The binder covered a surface of the TonB C-terminal domain-containing protein from Gammaproteobacteria that ran from the target's N-terminal helix, across neighbouring strands, to a group of largely polar loops. The binder itself was a 63-residue helical minibinder.

Target sequence: MDNYLSRLHRHLSEHFKYPRRAKRRNIEGTPVVEFELDRNGKLISSNLSGSSDERLLDEAALAFIKESEPMPPVPDSMKGDRFSYTIPIRYELK

Starting binder sequence: MKFSDLSEDEQVEYFFMAAALYDEQAGKSPAVREKYESYSPREREYLEVAYRFFKENPPDFYF

Folding the sequences together gives this model.
């Protein structure tokens, strides 16, 4: 399905990186980030909505969202000027 | 009501929130209870639709 959910998920997946230091120490967690976009995919704001209790991962999650800017542009079918999402960022070793 | 009946904006919002709620219940993520409790009954209905869809169509990765 080629909708905004799919495009945003693919975009974030392409930018996602496991922090080297966390990976080396087998540190896992799922911080939750809330962020807000304008229609052009520009990041208006972001904040840690839920701490993983691992500062290294919490900081990495916020950096990841900032470094993923710009997000895919929001299509005309989605009305409004601001788009707020709460997403889990899962750091798991497979 | 099914997930495809939601608007694109609702699909994005509630799919990711469903993922967060799923991870919280599995003990893998911090509580998202405050955000969940801020939803109106209508928004919770949409979230339930998205949660059912998420469980039936789990992604390989969130990221």
């Amino acid at each position: 399905m080629d909708n905004y959910l799919s495009r945003l998920h693919r975009h974030l997946s392409e930018h996602f990186k496991y922090p080297r230091r966390a990976k080396r120490r087998n540190i896992e967690g799922t911080p939750v980030v809330e962020f807000e976009l304008d229609r052009n995919g520009k990041l208006i704001s972001s904040n840690l909505s839920g701490s993983s209790d691992e500062r290294l991962l919490d900081e990495a999650a916020l950096a990841f969202i900032k470094e993923s800017e710009p997000m895919p542009p929001v299509p005309d079918s989605m009305k409004g000027d601001r788009f707020s999402y709460t997403i889990p960022i899962r750091y798991e070793l497979k | 009501m099914k997930f495809s009946d939601l608007s694109e904006d609702e699909q994005v919002e509630y799919f990711f929130m469903a993922a967060a709620l799923y991870d919280e219940q599995a003990g893998k993520s911090p509580a998202v209870r405050e955000k969940y409790e801020s939803y109106s009954p209508r928004e919770r209905e949409y979230l339930e639709v998205a949660y059912r869809f998420f469980k039936e169509n789990p992604p390989d990765f969130y990221f």

In each round, a script introduced mutations into the incumbent, the best design up to that point, and the variant was compared with it. All structures and binding effects were predicted by computation, and none was measured.

The first round combined E8R and V32T. In the binder's first helix, E8 lay against target N3 and M78 and hydrogen-bonded to S77 and the Y4 backbone, while binder V32, in the second helix, met the target's own V32. Predicted binding was much weaker, and the variant could not be placed reliably. Arginine may have disrupted the hydrogen bonds that glutamate accepted, although the more polar threonine could also have contributed.

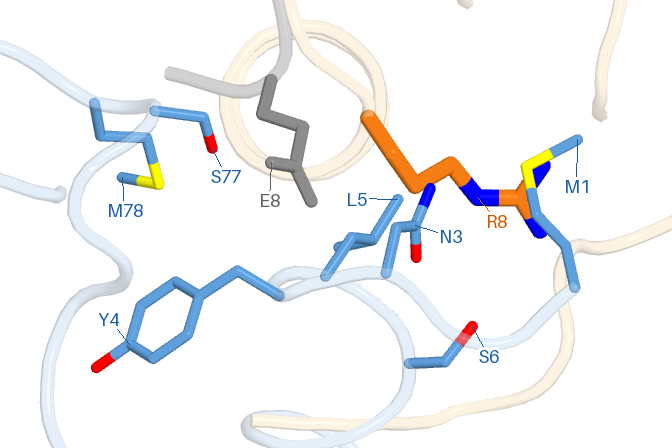
Binder mutation E8R, overlaid on the earlier pose, with the old side chain gray, the new one orange, and target residues including N3, Y4, S77 and M78 blue. The close-ups each come from a single predicted structure, whose polar contacts are dashed; the text follows the consensus of the predictions, so the two can differ.

Round two paired M17Y with Y62F. Binder M17 only grazed target T86, and Y62, in the binder's tail, rested on target R90. Predicted affinity was far lower, with no dependable model of the complex. Either the rigid ring at 17 or the missing hydroxyl at 62 might have been responsible.

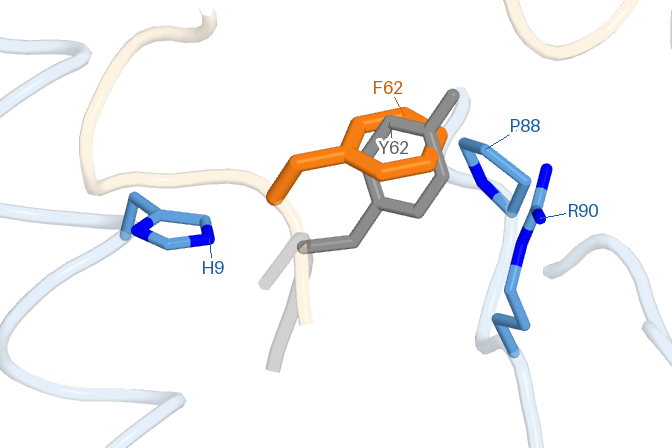
Y62F beside target H9, P88 and R90.

Next, E8V replaced the same hydrogen-bonding glutamate as in round one, and S29V replaced a loop serine bonded to the backbone of target T30. The pair was predicted to destabilize the complex greatly. Its geometry was uncertain, but valine's side chain cannot form hydrogen bonds, a plausible cost at both sites.

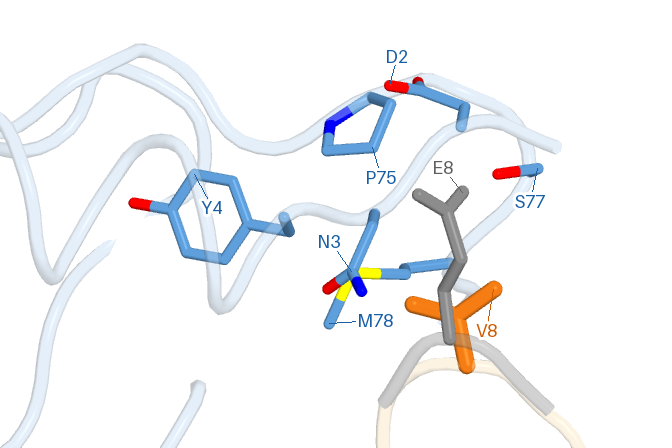
E8V near target N3, Y4, S77 and M78.

Round four made P30Y and K35E in the second helix, where P30 sat against target V32, G50 and S51, and K35 formed a salt bridge with target E34. These mutations were expected to hurt binding severely, and no clear binding mode emerged. Tyrosine may have crowded the surface, or glutamate repelled target E34.

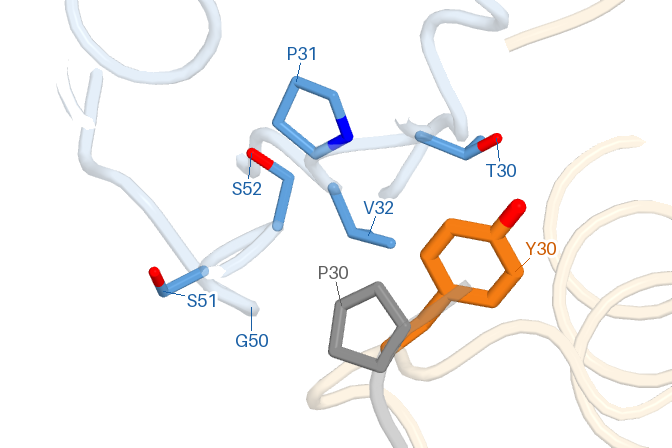
P30Y overlaid on the earlier pose, with target V32, G50 and S51.

K28E was then tested alone. Binder K28 bonded through its backbone to target T30 and formed a salt bridge with target E92, while lying near the like charge of target R90. Predicted binding was weaker. The new contacts were unresolved, but repulsion from E92 may have outweighed any attraction to R90.

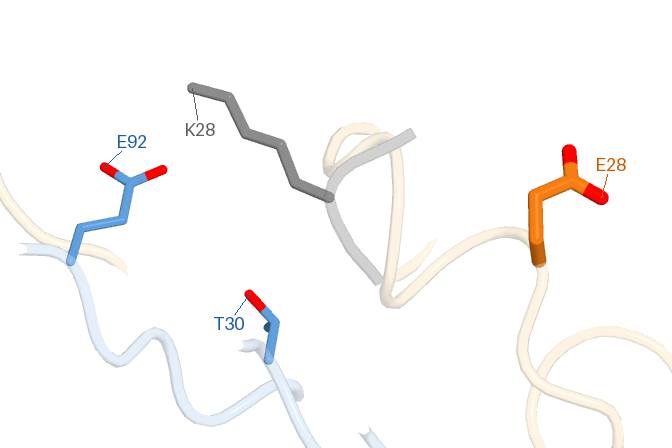
K28E overlaid on the earlier pose, with target T30 and E92.

Round six introduced V12H and E13L. Binder V12 nestled among target Y4, L5 and Y85, and E13 also touched Y85. Predicted affinity was lower, and the binder's position became doubtful. A larger, polar histidine perhaps suited this hydrophobic patch poorly, though its effect was not isolated.

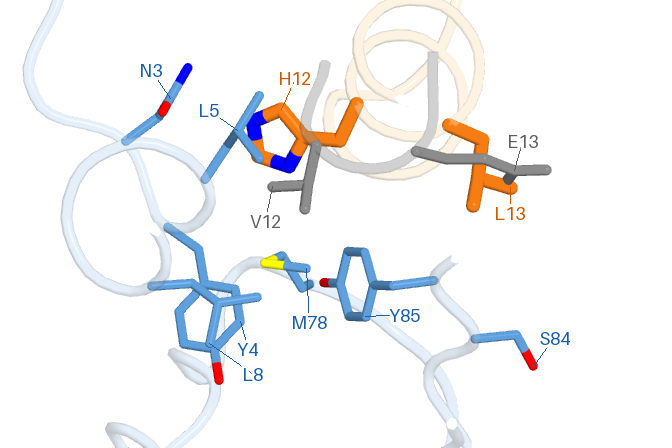
V12H and E13L with target Y4, L5 and Y85.

Round seven combined D9Q and M17L. Binder D9 contacted target M78 and hydrogen-bonded to Y85, whereas M17 skimmed target T86. Predicted binding was much stronger, and this variant became the incumbent. Q9 kept the M78 contact without the Y85 bond, and L17 remained peripheral. Farther away, binder D23 gained packing and hydrogen bonding with target T30, binder Q25 bonded to the T30 backbone, and binder K28 lost its salt bridge to target E92. The local contacts did not explain the gain, which may have reflected a better-seated loop and could not be assigned to either mutation.

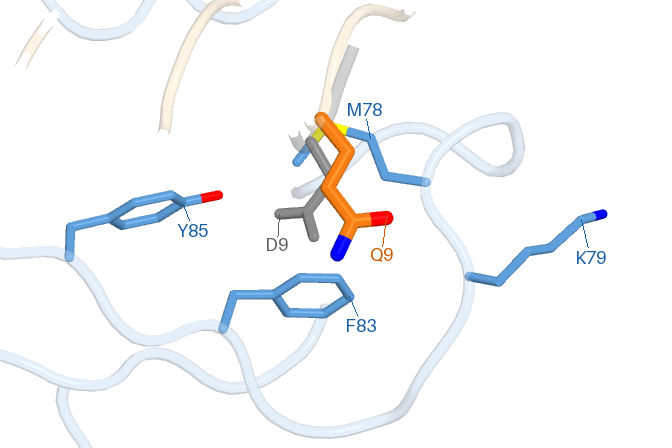
D9Q with target M78, K79, F83 and Y85.

On this background came K35Q and F61Y. Binder K35 now only brushed target T86, while F61 lay against target H9 and bonded to it through the backbone. Predicted affinity was essentially unchanged, so neither mutation was kept. Q35 still brushed T86, but Y61 traded H9 for a faint contact with target R90. The effects may have been small or have cancelled.

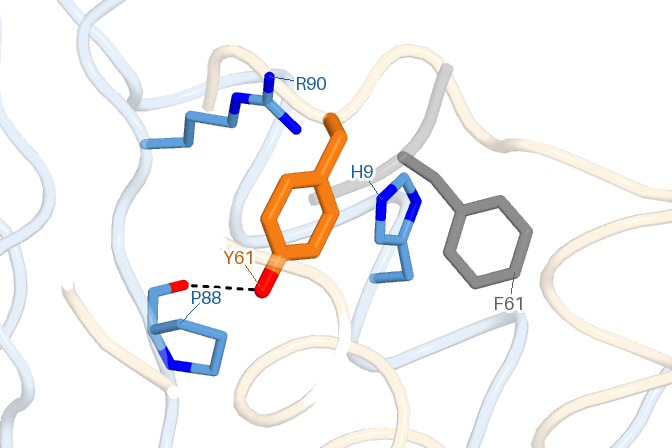
F61Y near target H9, P88 and R90.

Round nine shortened adjacent side chains with Q11N and V12A. Binder Q11 hydrogen-bonded to target N3, and V12 contacted target Y4, L5 and Y85. The pair was expected to hurt binding. N11 scarcely reached N3 and L5, and A12 retained only L5. Other contacts shifted: binder E8 gained a salt bridge to target R7, for example, while binder F16 left target L8. Lost reach at the shortened positions probably outweighed the gains.

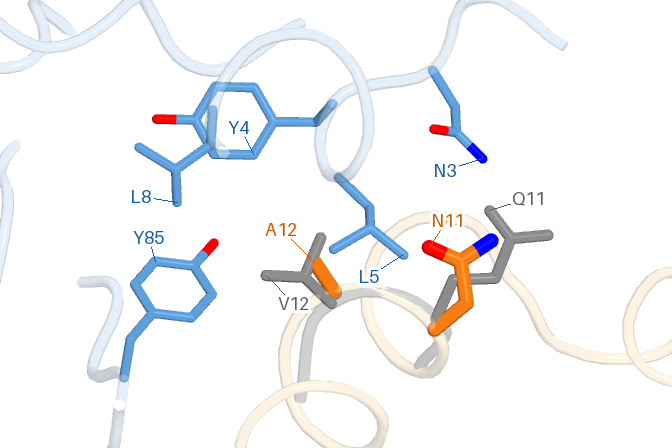
V12A and Q11N with target N3, Y4, L5 and Y85.

Q9E and D23T followed. Binder Q9 touched target M78, and D23 both hydrogen-bonded to target T30 and formed a salt bridge with R90. Predicted affinity was much lower. E9 stayed against M78, while T23 leaned on target T30 and P88 without aspartate's polar bonds. Binder Q25 and A26 also lost contact with target S52 and T30, respectively. A loosened loop was a likely cause, although restoring negative charge at position 9 might have mattered too.

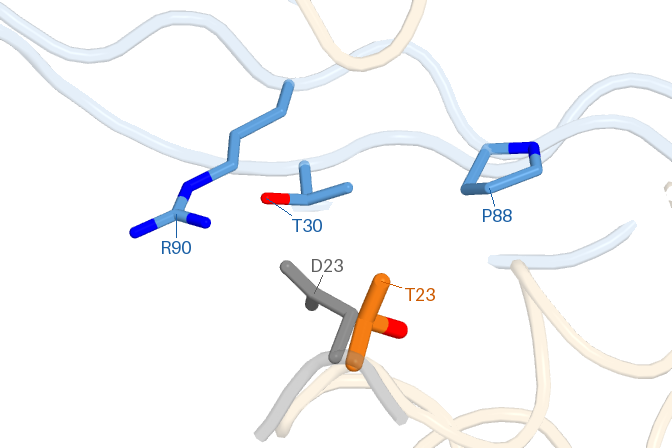
D23T with target T30, P88 and R90.

Round eleven tested A26N and Y62S. Binder A26 abutted target T30, and Y62 covered target P88 and R90. Together they were predicted to destabilize the complex substantially, leaving no trustworthy arrangement. Serine could have sacrificed the ring's packing, and asparagine might have been too large beside T30.

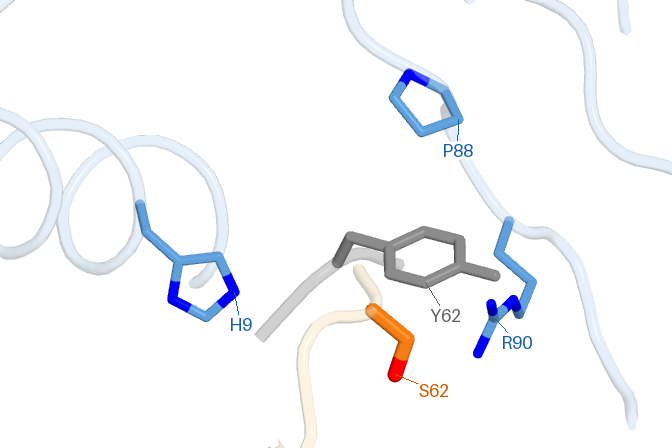
Y62S beside target H9, P88 and R90.

In round twelve, F15M replaced a binder ring lying on target L5, and D23P replaced the aspartate that engaged target T30 and R90. Predicted binding was far weaker, and the interface could not be modelled with confidence. Proline removed the carboxylate and may have distorted the loop, while flexible methionine may have packed less well.

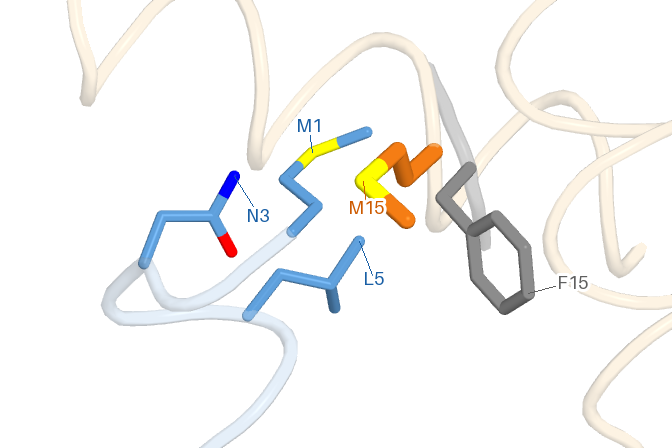
F15M with target M1, N3 and L5.

Round thirteen brought F16V and F63W. Binder F16 sat among target L5, L8, Y85 and I87, and binder F63 against target L12, S13 and F16. The mutations were expected to hurt binding greatly. No reliable structure resulted, but valine might have underfilled one site, or tryptophan overfilled the other.

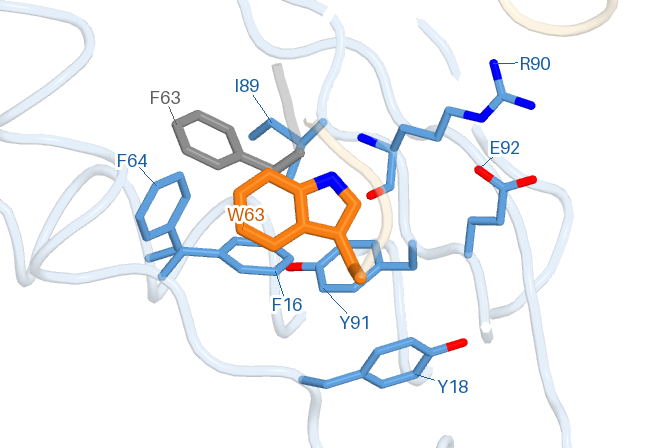
F63W overlaid on the earlier pose, with target F16, F64 and I89.

The single mutation Q25N shortened a binder side chain that hydrogen-bonded to the backbone of target T30 and S52. Predicted affinity was far lower, and the binder had no well-defined placement. Because asparagine kept the amide, the result suggested that glutamine's length was needed to reach the target backbone.

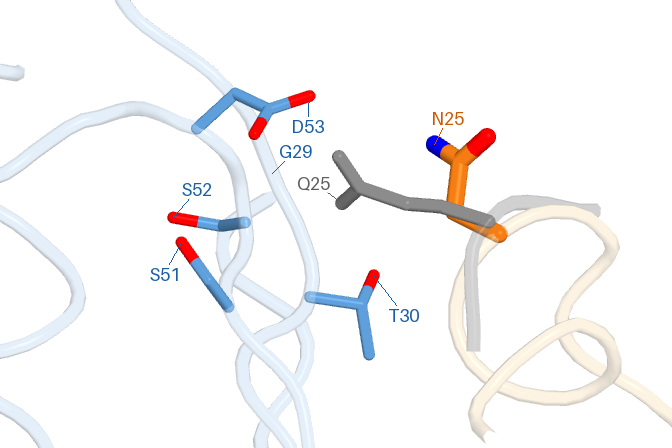
Q25N near target G29, T30, S51 and S52.

Round fifteen joined F15M with F16I. Both binder rings touched target L5, and the ring at 16 also reached L8, Y85 and I87. Predicted binding was much weaker, with no credible bound geometry. Hydrophobicity alone apparently did not suffice, and β-branched isoleucine may also have suited the helix less well.

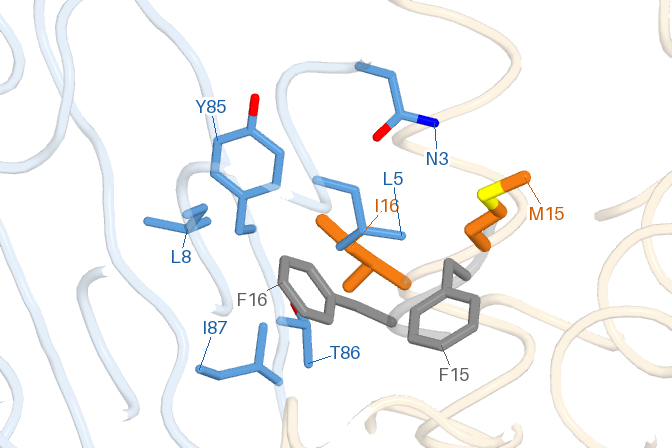
F16I and F15M with target L5, L8, Y85 and I87.

Next, F16Y added a hydroxyl to the binder ring beside target L8 and I87, while D23P again removed the partner of target T30 and R90. The combination was predicted to destabilize the complex severely, and its contacts could not be established. Burying a hydroxyl might have been costly, but the proline shared with round twelve could have explained both results.

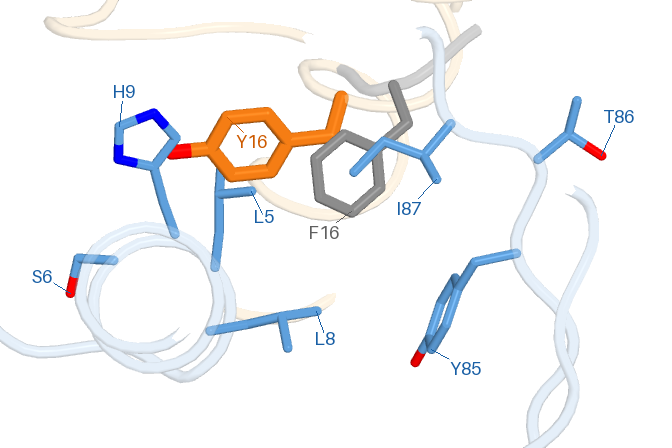
F16Y overlaid on the earlier pose, with target L5, L8, H9 and I87.

Round seventeen paired Y46L with F61Y. Binder Y46, in the third helix, had no persistent target contact, while F61 rested on target H9 and bonded to it through the backbone. Predicted affinity was higher, and both mutations entered the incumbent. L46 also lacked a lasting contact, and Y61 kept the backbone bond without the packing. These contacts did not explain the improvement. Since F61Y had brought no gain alongside K35Q, an effect of L46 within the binder was possible but unproven.

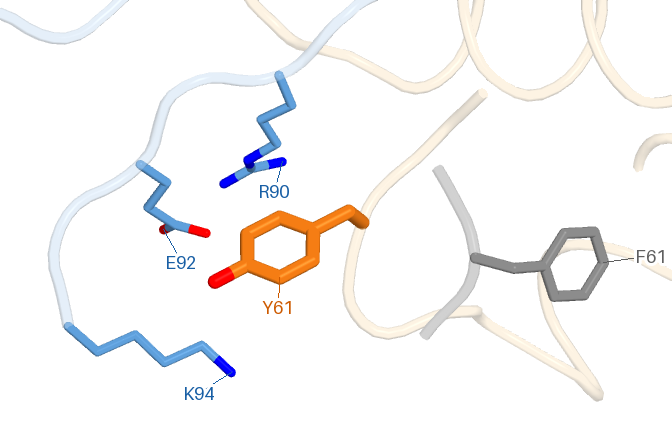
F61Y, with the earlier binder overlaid on the new pose, near target R90, E92 and K94.

In round eighteen, P59D changed a binder loop residue that lightly touched target H9. It was expected to help binding and was carried forward. D59 made no consistent target contact, but binder F63 gained packing against target I87. Removing proline's constraint may have let the tail settle more favorably.

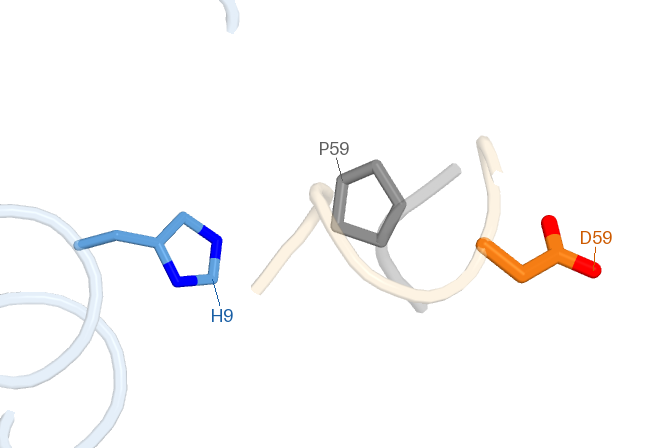
P59D beside target H9.

The best design overall thus carried D9Q, M17L, Y46L, P59D and F61Y. Its interface was modelled with confidence, and its predicted binding was much stronger than that of the starting design.

Final binder sequence: MKFSDLSEQEQVEYFFLAAALYDEQAGKSPAVREKYESYSPRERELLEVAYRFFKENPDDYYF

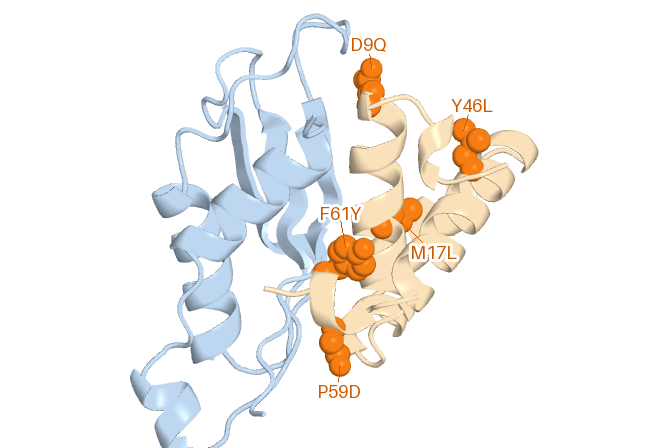
The whole final complex, with the target pale blue, the binder pale orange, and side chains that differ from the start as orange spheres.

Taken together, the predictions favored closely fitted hydrophobic side chains supported by polar anchors. Binder V12, F15 and F16 covered the patch formed by target Y4, L5, L8, Y85 and I87. In the tail, binder F63 lay among target H9, L12, F16, F64 and I87, and Y62 rested on target R90. Binder E8 and Q11 hydrogen-bonded near the target's N terminus, with neutral Q9 beside target M78. In the binder's loop, the preferred residues were an aspartate at 23, facing target T30 and R90, and a glutamine at 25, long enough to reach the target backbone.

The predictions argued against shortening Q25 or reversing the charge of K28. Less directly, because the mutations came in pairs, they also disfavored resizing the hydrophobic anchors, making them more polar, or removing the carboxylates of E8 and D23. The designs they favored left those anchors intact and changed positions at the margins of the interface or outside it.